# Designing a nanobody against a Prevotellaceae acyltransferase

The target is an acyltransferase from Prevotellaceae, or possibly one domain of it: MRLIGIKIGKNAHIGANVTITMNCVLLTHYLTPHKDGNLTYDTGKLTIGNDVFIGANSVIATPVTIGDNVVIAAGSVVTRNIPSNCLVGGVPARVLRNFVVDK

The starting nanobody, numbered sequentially along its chain: QVQLQESGGGLVQAGGSLRLSCAASGRTSSLYIMGWFRQAPGKEREFVAAVNLRSGKRYYADSVKGRFTISRDNAKNTVFLQMNSLKPEDTAVYYCAGSRLPMPGLLEGKVDYWGKGTQVTVSS

Predicted starting complex, target first:
């Protein structure tokens, strides 16, 4: 069973100033097992805000919402929504630092 | 190549103010973000503040919020760190840092150019 379905389009919204570096995988699809043994291939919505940096070899492993002013450290696996104004990292990714952002 | 040169460090009484400058020279058009890190003896180097040179957006560590202000002089590729209400725990070597990558804030591992550092000492 393959869980990686990379599709950018109406199932993904990506804001301004988003940098996605090498070898990143962004999933907008997932498999749903049912009690009768069947699988369905379902679609969620991936939302990435403004001013986001996704470090190399990172995986967005399920459709999530990522806020504004976010850094995803290299080699991270994102499994949950990420709030604005933070650095996340790890497998699974966790908030490592918050930023105070000023205009 | 880019060279970063800090100035403005020194000794100051608690509650006082100090202004650091960092001048970038060389191939400065490659810089997207500049900022400051600091390192106290026996501690890890920590992020202080950064400014995106394209958008002007500014980022601060929680520990300096409301006391420090980062700014820039667009004409000369110089950034400044205004440090007010200084405390003894602000004592550290302050390093200017620059990166060619557009990112919120500045990650130590993604810094392309470091300055030599300038000592700031806050006495009680």
């Amino acid at each position: 069973m393959r869980l990686i379905g990379i599709k950018i389009g109406k199932n993904a919204h990506i804001g301004a100033n988003v940098t996605i570096t090498m070898n990143c995988v962004l999933l907008t699809h997932y498999l749903t097992p049912h009690k009768d043994g069947n699988l369905t291939y379902d679609t969620g919505k991936l939302t990435i805000g403004n001013d986001v940096f996704i470090g190399a070899n990172s995986v967005i492993a399920t459709p999530v919402t990522i806020g504004d002013n976010v850094v995803i450290a290299a080699g991270s696996v994102v499994t949950r929504n990420i709030p604005s104004n933070c650095l996340v990292g790890g497998v699974p990714a966790r908030v490592l630092r918050n930023f105070v952002v000023d205009k | 190549q880019v060279q970063l040169q800090e100035s403005g460090g020194g000794l100051v009484q608690a509650g006082g103010s100090l202004r650091l400058s960092c001048a970038a020279s060389g191939r400065t058009s490659s810089l997207y973000i500049m900022g400051w890190f600091r390192q106290a003896p026996g501690k890890e180097r920590e992020f202080v503040a950064a400014v995106n040179l394209r958008s002007g957006k500014r980022y601060y560590a929680d520990s300096v919020k409301g006391r420090f202000t980062i700014s820039r002089d667009n004409a000369k590729n110089t950034v400044f760190l205004q440090m007010n209400s200084l405390k003894p725990e602000d004592t550290a070597v302050y390093y200017c840092a620059g990166s060619r990558l557009p990112m919120p804030g500045l990650l130590e591992g993604k810094v392309d150019y470091w300055g030599k550092g300038t000592q700031v000492t806050v006495s009680s």

All structures and effects on binding described here are computed rather than measured.

## The CDR loops and the target's C-terminal stretch

What does Y32A+G105A+D112N do, given that binder Gly105 in CDR3 only grazes target Phe99, and binder Tyr32 and Asp112 have no lasting contacts? The variant ranks far lower than the starting design, which remains the parent sequence. It cannot be placed reliably on the target, and the sparse original contacts do not explain why.

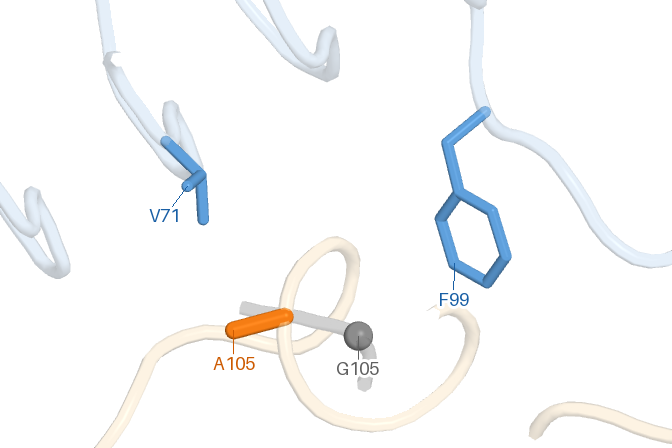
G105A beside target Val71 and Phe99, with the old side chain gray, the new one orange and target residues blue. These views use one predicted model apiece and draw its polar contacts as dashes; the description keeps to bonds found in a majority of the models.

How does R58L+Y59E+L106R fare, when binder Arg58 hydrogen-bonds to the backbone of target Asp102 and Lys103, Tyr59 rests against target Asn69 and Val101, and Leu106 brushes target Arg97? It comes out far behind in the prediction, with no dependable binding mode. Altering neighboring CDR2 contact residues may be responsible, though no change is isolated.

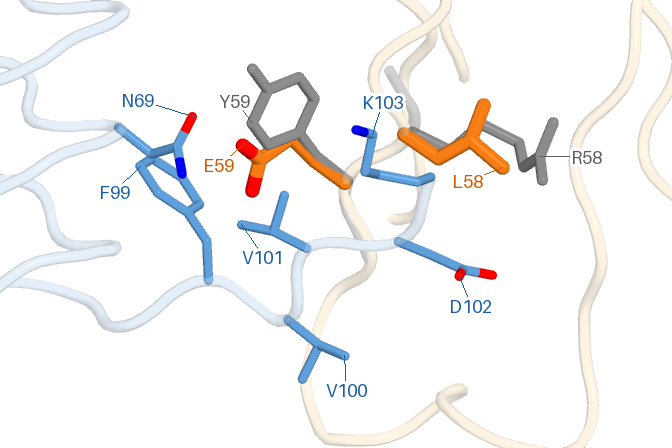
R58L+Y59E laid onto the parent's pose, near target Asn69 and Phe99 through Lys103.

What if G105L puts a large side chain where glycine scarcely reaches target Phe99? The variant ranks about level, and the parent sequence stays. Leu105 meets target Val71 and Phe99, and binder Met103 also reaches Val71. However, binder Leu101, Pro104 and Leu107 lose contact with target Phe53, Val70 and Val71, respectively, so gains and losses plausibly cancel.

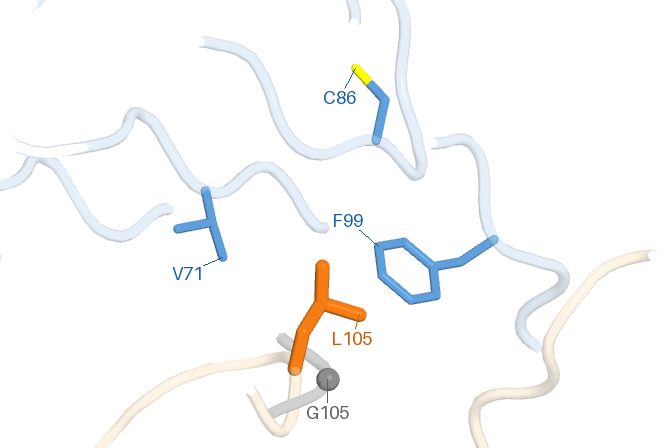
G105L with target Val71, Cys86 and Phe99.

What about R54K+G105A, pairing a swap at binder Arg54, which has no stable contact, with a methyl group near target Phe99? The pair is expected to hurt greatly. No reliable complex emerges, and the contacts offer no clear cause.

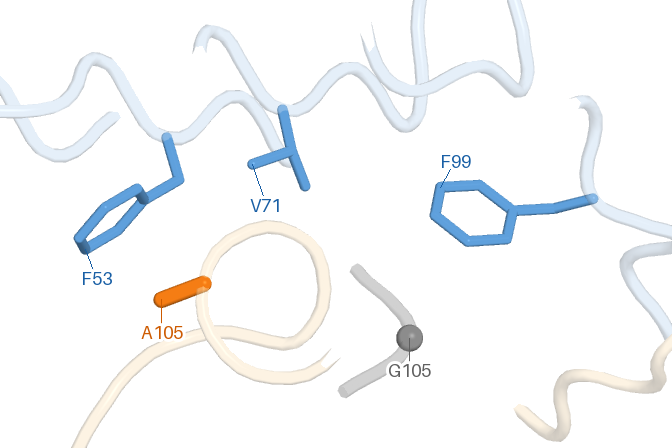
G105A laid onto the parent's pose, with target Phe53, Val71 and Phe99.

How does R58I alone affect the position that pairs backbone to backbone with target Asp102? The modelled interface deteriorates sharply, leaving the nanobody's placement uncertain. Isoleucine can form the same backbone bond, so the loss probably involves arginine's long, positive side chain beside the acidic aspartate.

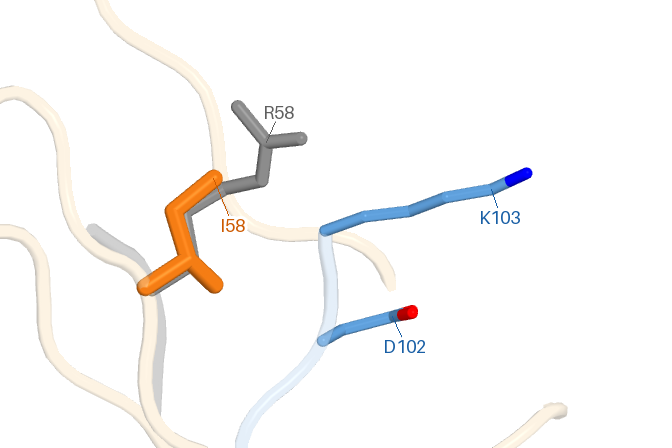
R58I beside target Asp102 and Lys103.

What follows from Y32N+M103G, where binder Tyr32 has no regular partner and Met103 lies against target Phe53? This variant ranks far lower and has no trustworthy docked structure. Glycine may leave the aromatic ring uncovered and loosen CDR3, although Y32N could contribute.

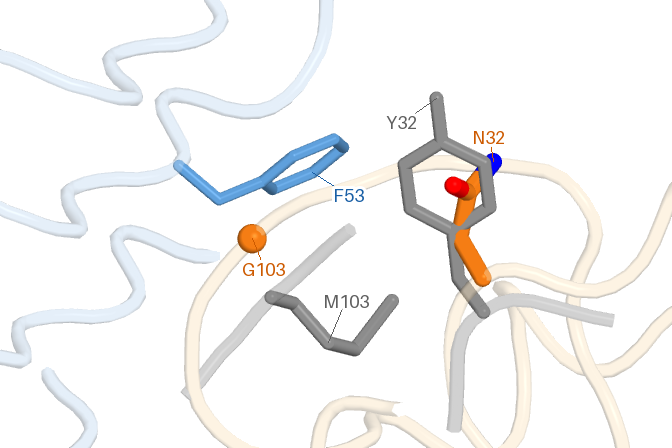
M103G+Y32N with target Phe53.

What does R58D do to the binder residue that lies along target Asp102 and bonds to the backbone of target Lys103? It comes out far behind in the prediction, without a settled orientation. Repulsion between the aspartates is plausible, but neutral isoleucine fares badly too, suggesting that losing arginine is itself costly.

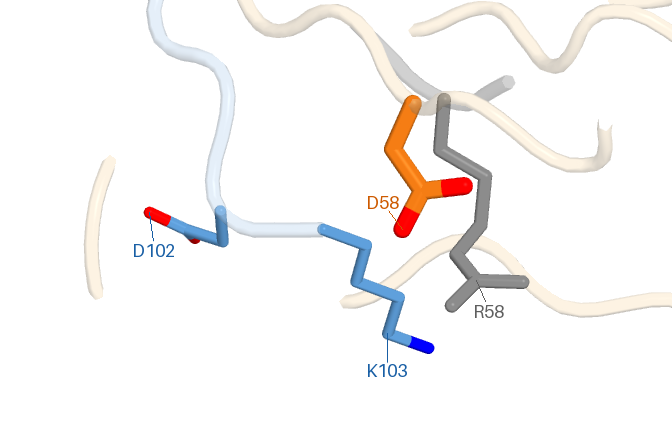
R58D next to target Asp102 and Lys103.

## CDR3 at target Phe53 and Phe99

What happens when M103Y replaces the methionine touching target Phe53 with an aromatic residue? The change is expected to hurt severely, and no convincing complex forms in the model. Aromatic rings can stack, but this site may lack room for a rigid ring where a flexible chain fits.

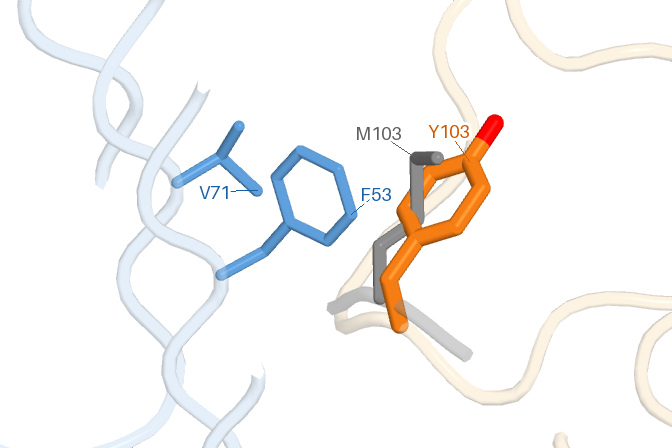
M103Y with target Phe53 and Val71.

And L101I, which reshapes another binder side chain lying against target Phe53? The modelled interface improves, and this variant becomes the parent sequence. Ile101 keeps the contact and binder Lys110 joins it at Phe53, while binder Tyr60 stops packing against target Asp102. Moving the branch point may let CDR3 settle differently around the ring.

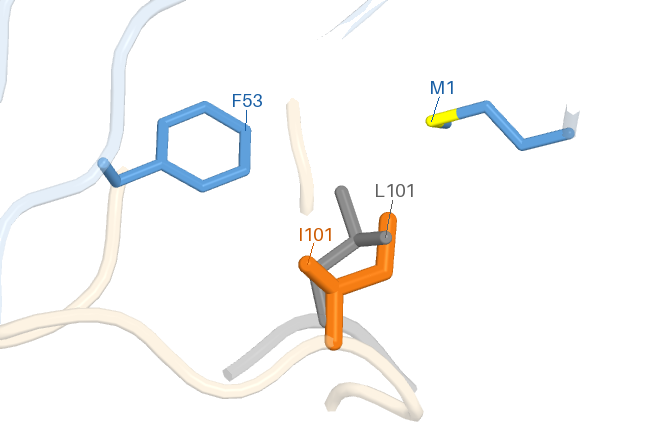
L101I with target Met1 and Phe53.

How does the new parent sequence take G105A alone, at the glycine skimming target Phe99? The variant ranks far lower and cannot be positioned with confidence. Alanine restricts the backbone more than glycine, but the earlier tolerance of leucine argues against a simple need for flexibility or space. The cause is unclear.

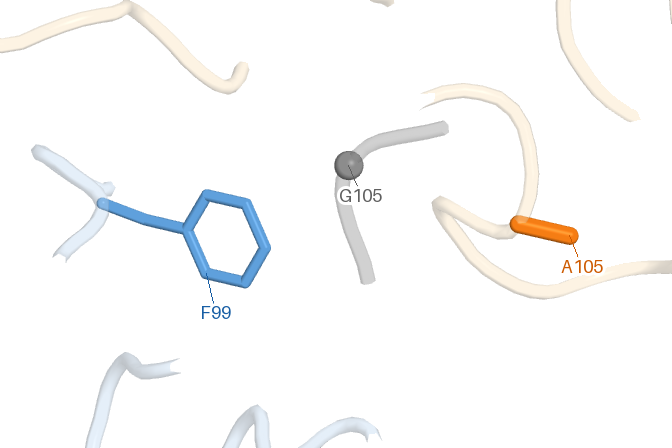
G105A laid onto the parent's pose beside target Phe99.

What about I33D+G105A+K110E, which combines that change near target Phe99 with acids at binder Ile33, without a steady contact, and Lys110, against target Phe53? It comes out ahead in the prediction, and all three changes are carried forward. Binder Ala105 and Pro104 now lie against target Phe99, which binder Phe47 leaves, and Tyr60 regains its packing with target Asp102. Glu110 still touches target Phe53, while Asp33 has no lasting partner. Since G105A alone ranks so poorly, one or both acids probably help the loop accommodate it.

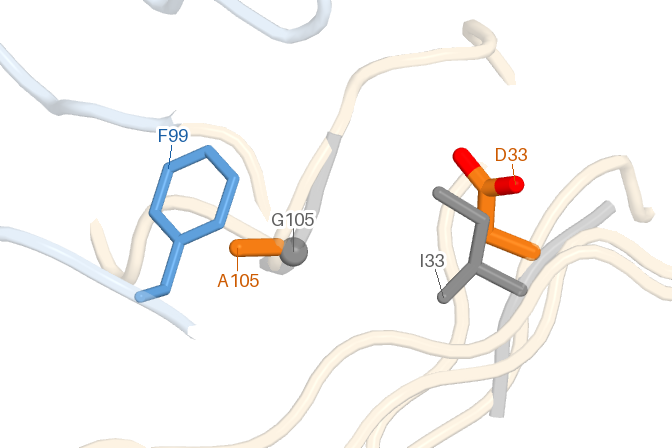
G105A+I33D with target Phe99.

## Binder Tyr59 and the patch around target Phe53

What is the effect of G56A+Y59L+A105M, when binder Gly56 grazes target Lys103, Tyr59 covers target Asn69, Phe99 and Val101, and Ala105 touches that same Phe99? The modelled interface deteriorates badly, with no reliable arrangement remaining. Leucine may be a poor substitute for tyrosine's broad ring, though either other change could matter.

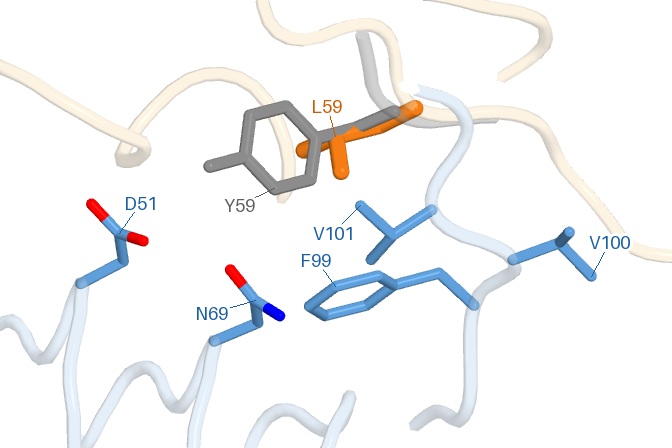
Y59L among target Asp51, Asn69, Phe99, Val100 and Val101.

What if Y59F+P102V removes just that tyrosine's hydroxyl and replaces a proline lightly touching target Arg2, Thr19 and Phe53? The variant ranks far lower. Phe59 retains target Asn69 and Val101 but loses Phe99, and Val102 only brushes target Thr19 and Phe53. The hydroxyl may position the ring, or proline may brace CDR3; this pair cannot separate the two.

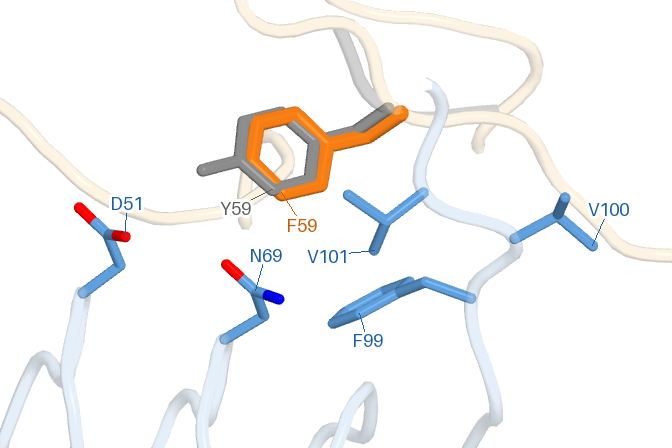
Y59F with target Asp51, Asn69 and Phe99 through Val101.

How does Y32A+I101L fare, trimming a CDR1 tyrosine with no persistent contact and restoring leucine against target Phe53? It ranks higher and becomes the parent sequence. Leu101 touches target Arg2 as well as Phe53, while Ala32 remains without a steady partner. Isoleucine was favored earlier, so either the preference depends on the surrounding sequence or Y32A helps indirectly.

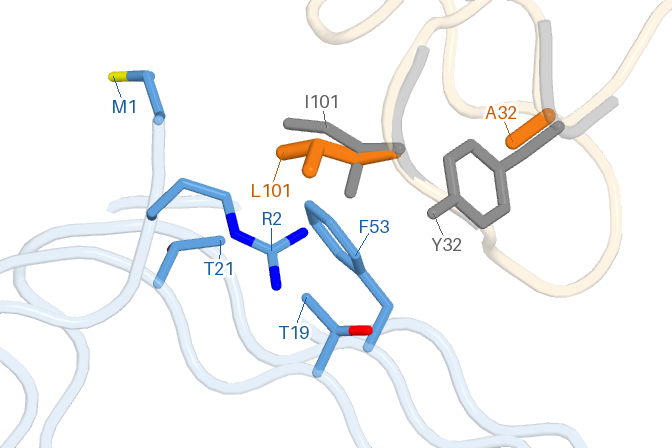
I101L+Y32A with target Met1, Arg2, Thr19, Thr21 and Phe53.

## The CDR2 salt bridges and CDR3 packing

What comes of K57L+R58F+P104I, given that binder Lys57 and Arg58 form salt bridges with target Asp51 and Asp102, respectively, and Pro104 nestles among target Asp51, Asn69, Val71 and Phe99? The combination is expected to hurt greatly and yields no dependable complex. Hydrophobic side chains cannot replace the charge pairs, and losing proline may also reshape CDR3.

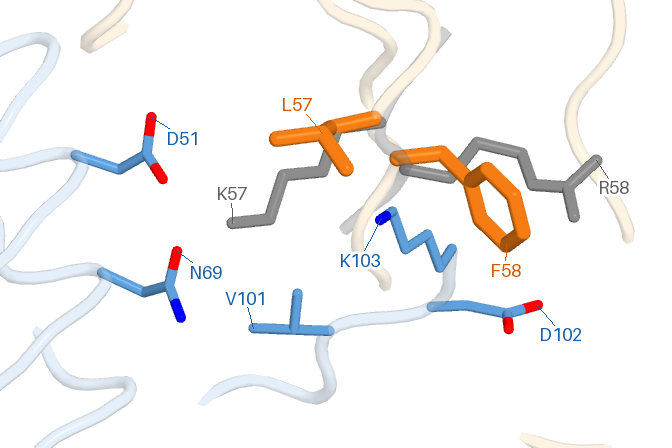
K57L+R58F laid onto the parent's pose, near target Asp51, Asn69 and Val101 through Lys103.

What does R58S+Y59G+L107K do, with binder Arg58 paired to target Asp102, Tyr59 against target Asn69, Phe99 and Val101, and Leu107 against target Val71, Ala73 and Leu87? It comes out far behind in the prediction, its placement unresolved. Stripping down CDR2 and putting a charge on a hydrophobic patch could each contribute.

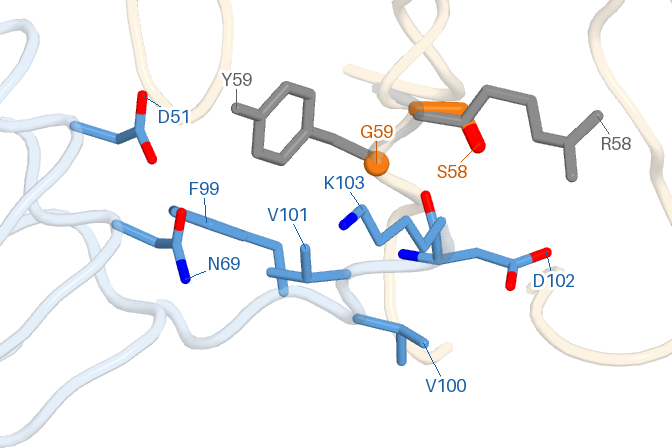
Y59G+R58S laid onto the parent's pose, with target Asp51, Asn69 and Phe99 through Lys103.

And K57L by itself, at the lysine that bridges to target Asp51, hydrogen-bonds to Asn69 and lies along Val101? The modelled interface deteriorates steeply. Leu57 gives up those partners and touches target Lys103 instead. Binder Tyr59 gains a hydrogen bond to target Asn69, but Tyr60 and Leu107 lose packing against target Asp102 and Ala73, respectively. Lysine's charged tip appears to be an important anchor.

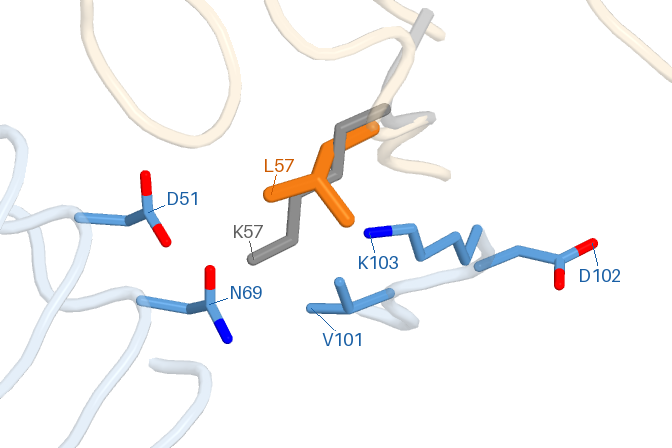
K57L with target Asp51, Asn69, Val101, Asp102 and Lys103.

What happens with P102K+M103L+E110Y, where binder Pro102 skims target Thr19 and Phe53, and Met103 and Glu110 rest against that ring? The variant ranks far lower. Leu103 and Tyr110 still meet target Phe53 and Lys102 grazes it, but binder Pro104 loses target Phe99 and Leu107 loses target Ala73. This suggests a shifted loop, with no single change identifiable as the cause.

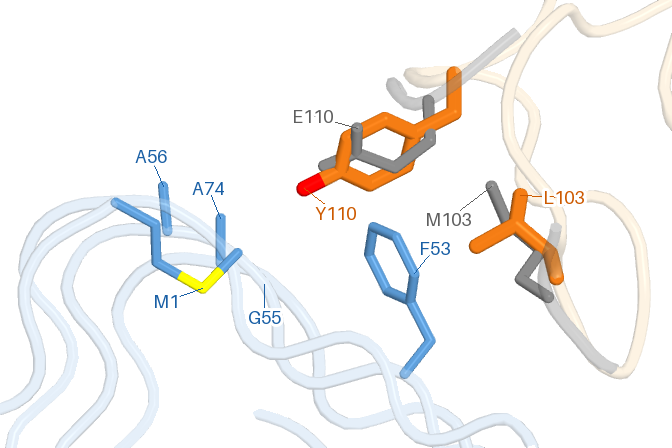
E110Y+M103L with target Met1, Phe53, Gly55, Ala56 and Ala74.

## The whole interface

The best design carries Y32A+I33D+G105A+K110E and ranks far higher than the start: QVQLQESGGGLVQAGGSLRLSCAASGRTSSLADMGWFRQAPGKEREFVAAVNLRSGKRYYADSVKGRFTISRDNAKNTVFLQMNSLKPEDTAVYYCAGSRLPMPALLEGEVDYWGKGTQVTVSS

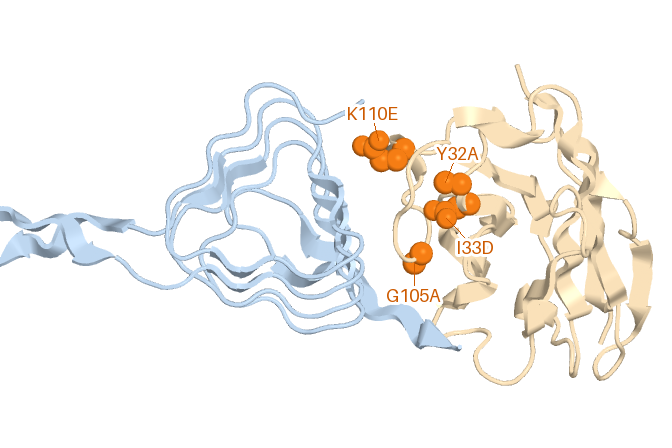
The final complex, with the target pale blue, the binder pale orange and side chains that differ from the start as orange spheres.

In CDR2, the predictions favor long, positive side chains at binder Lys57 and Arg58, facing target Asp51 and Asp102, and Tyr59 across target Asn69, Phe99 and Val101. Binder Arg58 and framework Tyr60 pair with the backbone of the target's C-terminal strand, and framework Lys65 rests on target Val100.

In CDR3, they favor mainly nonpolar packing: leucine or isoleucine at 101 and flexible Met103 against target Phe53, with Glu110 alongside; Pro104 against target Val71 and Phe99; and Leu107 on target Val71, Ala73 and Leu87. Binder Ala105 is favored only in designs that also carry Asp33 and Glu110, so these are best kept together.

The predictions argue against removing either CDR2 salt bridge or putting tyrosine at binder position 103. On the weaker evidence of combined changes, they also discourage glycine at 103, a charge at 107, and replacing Tyr59, Pro102 or Pro104.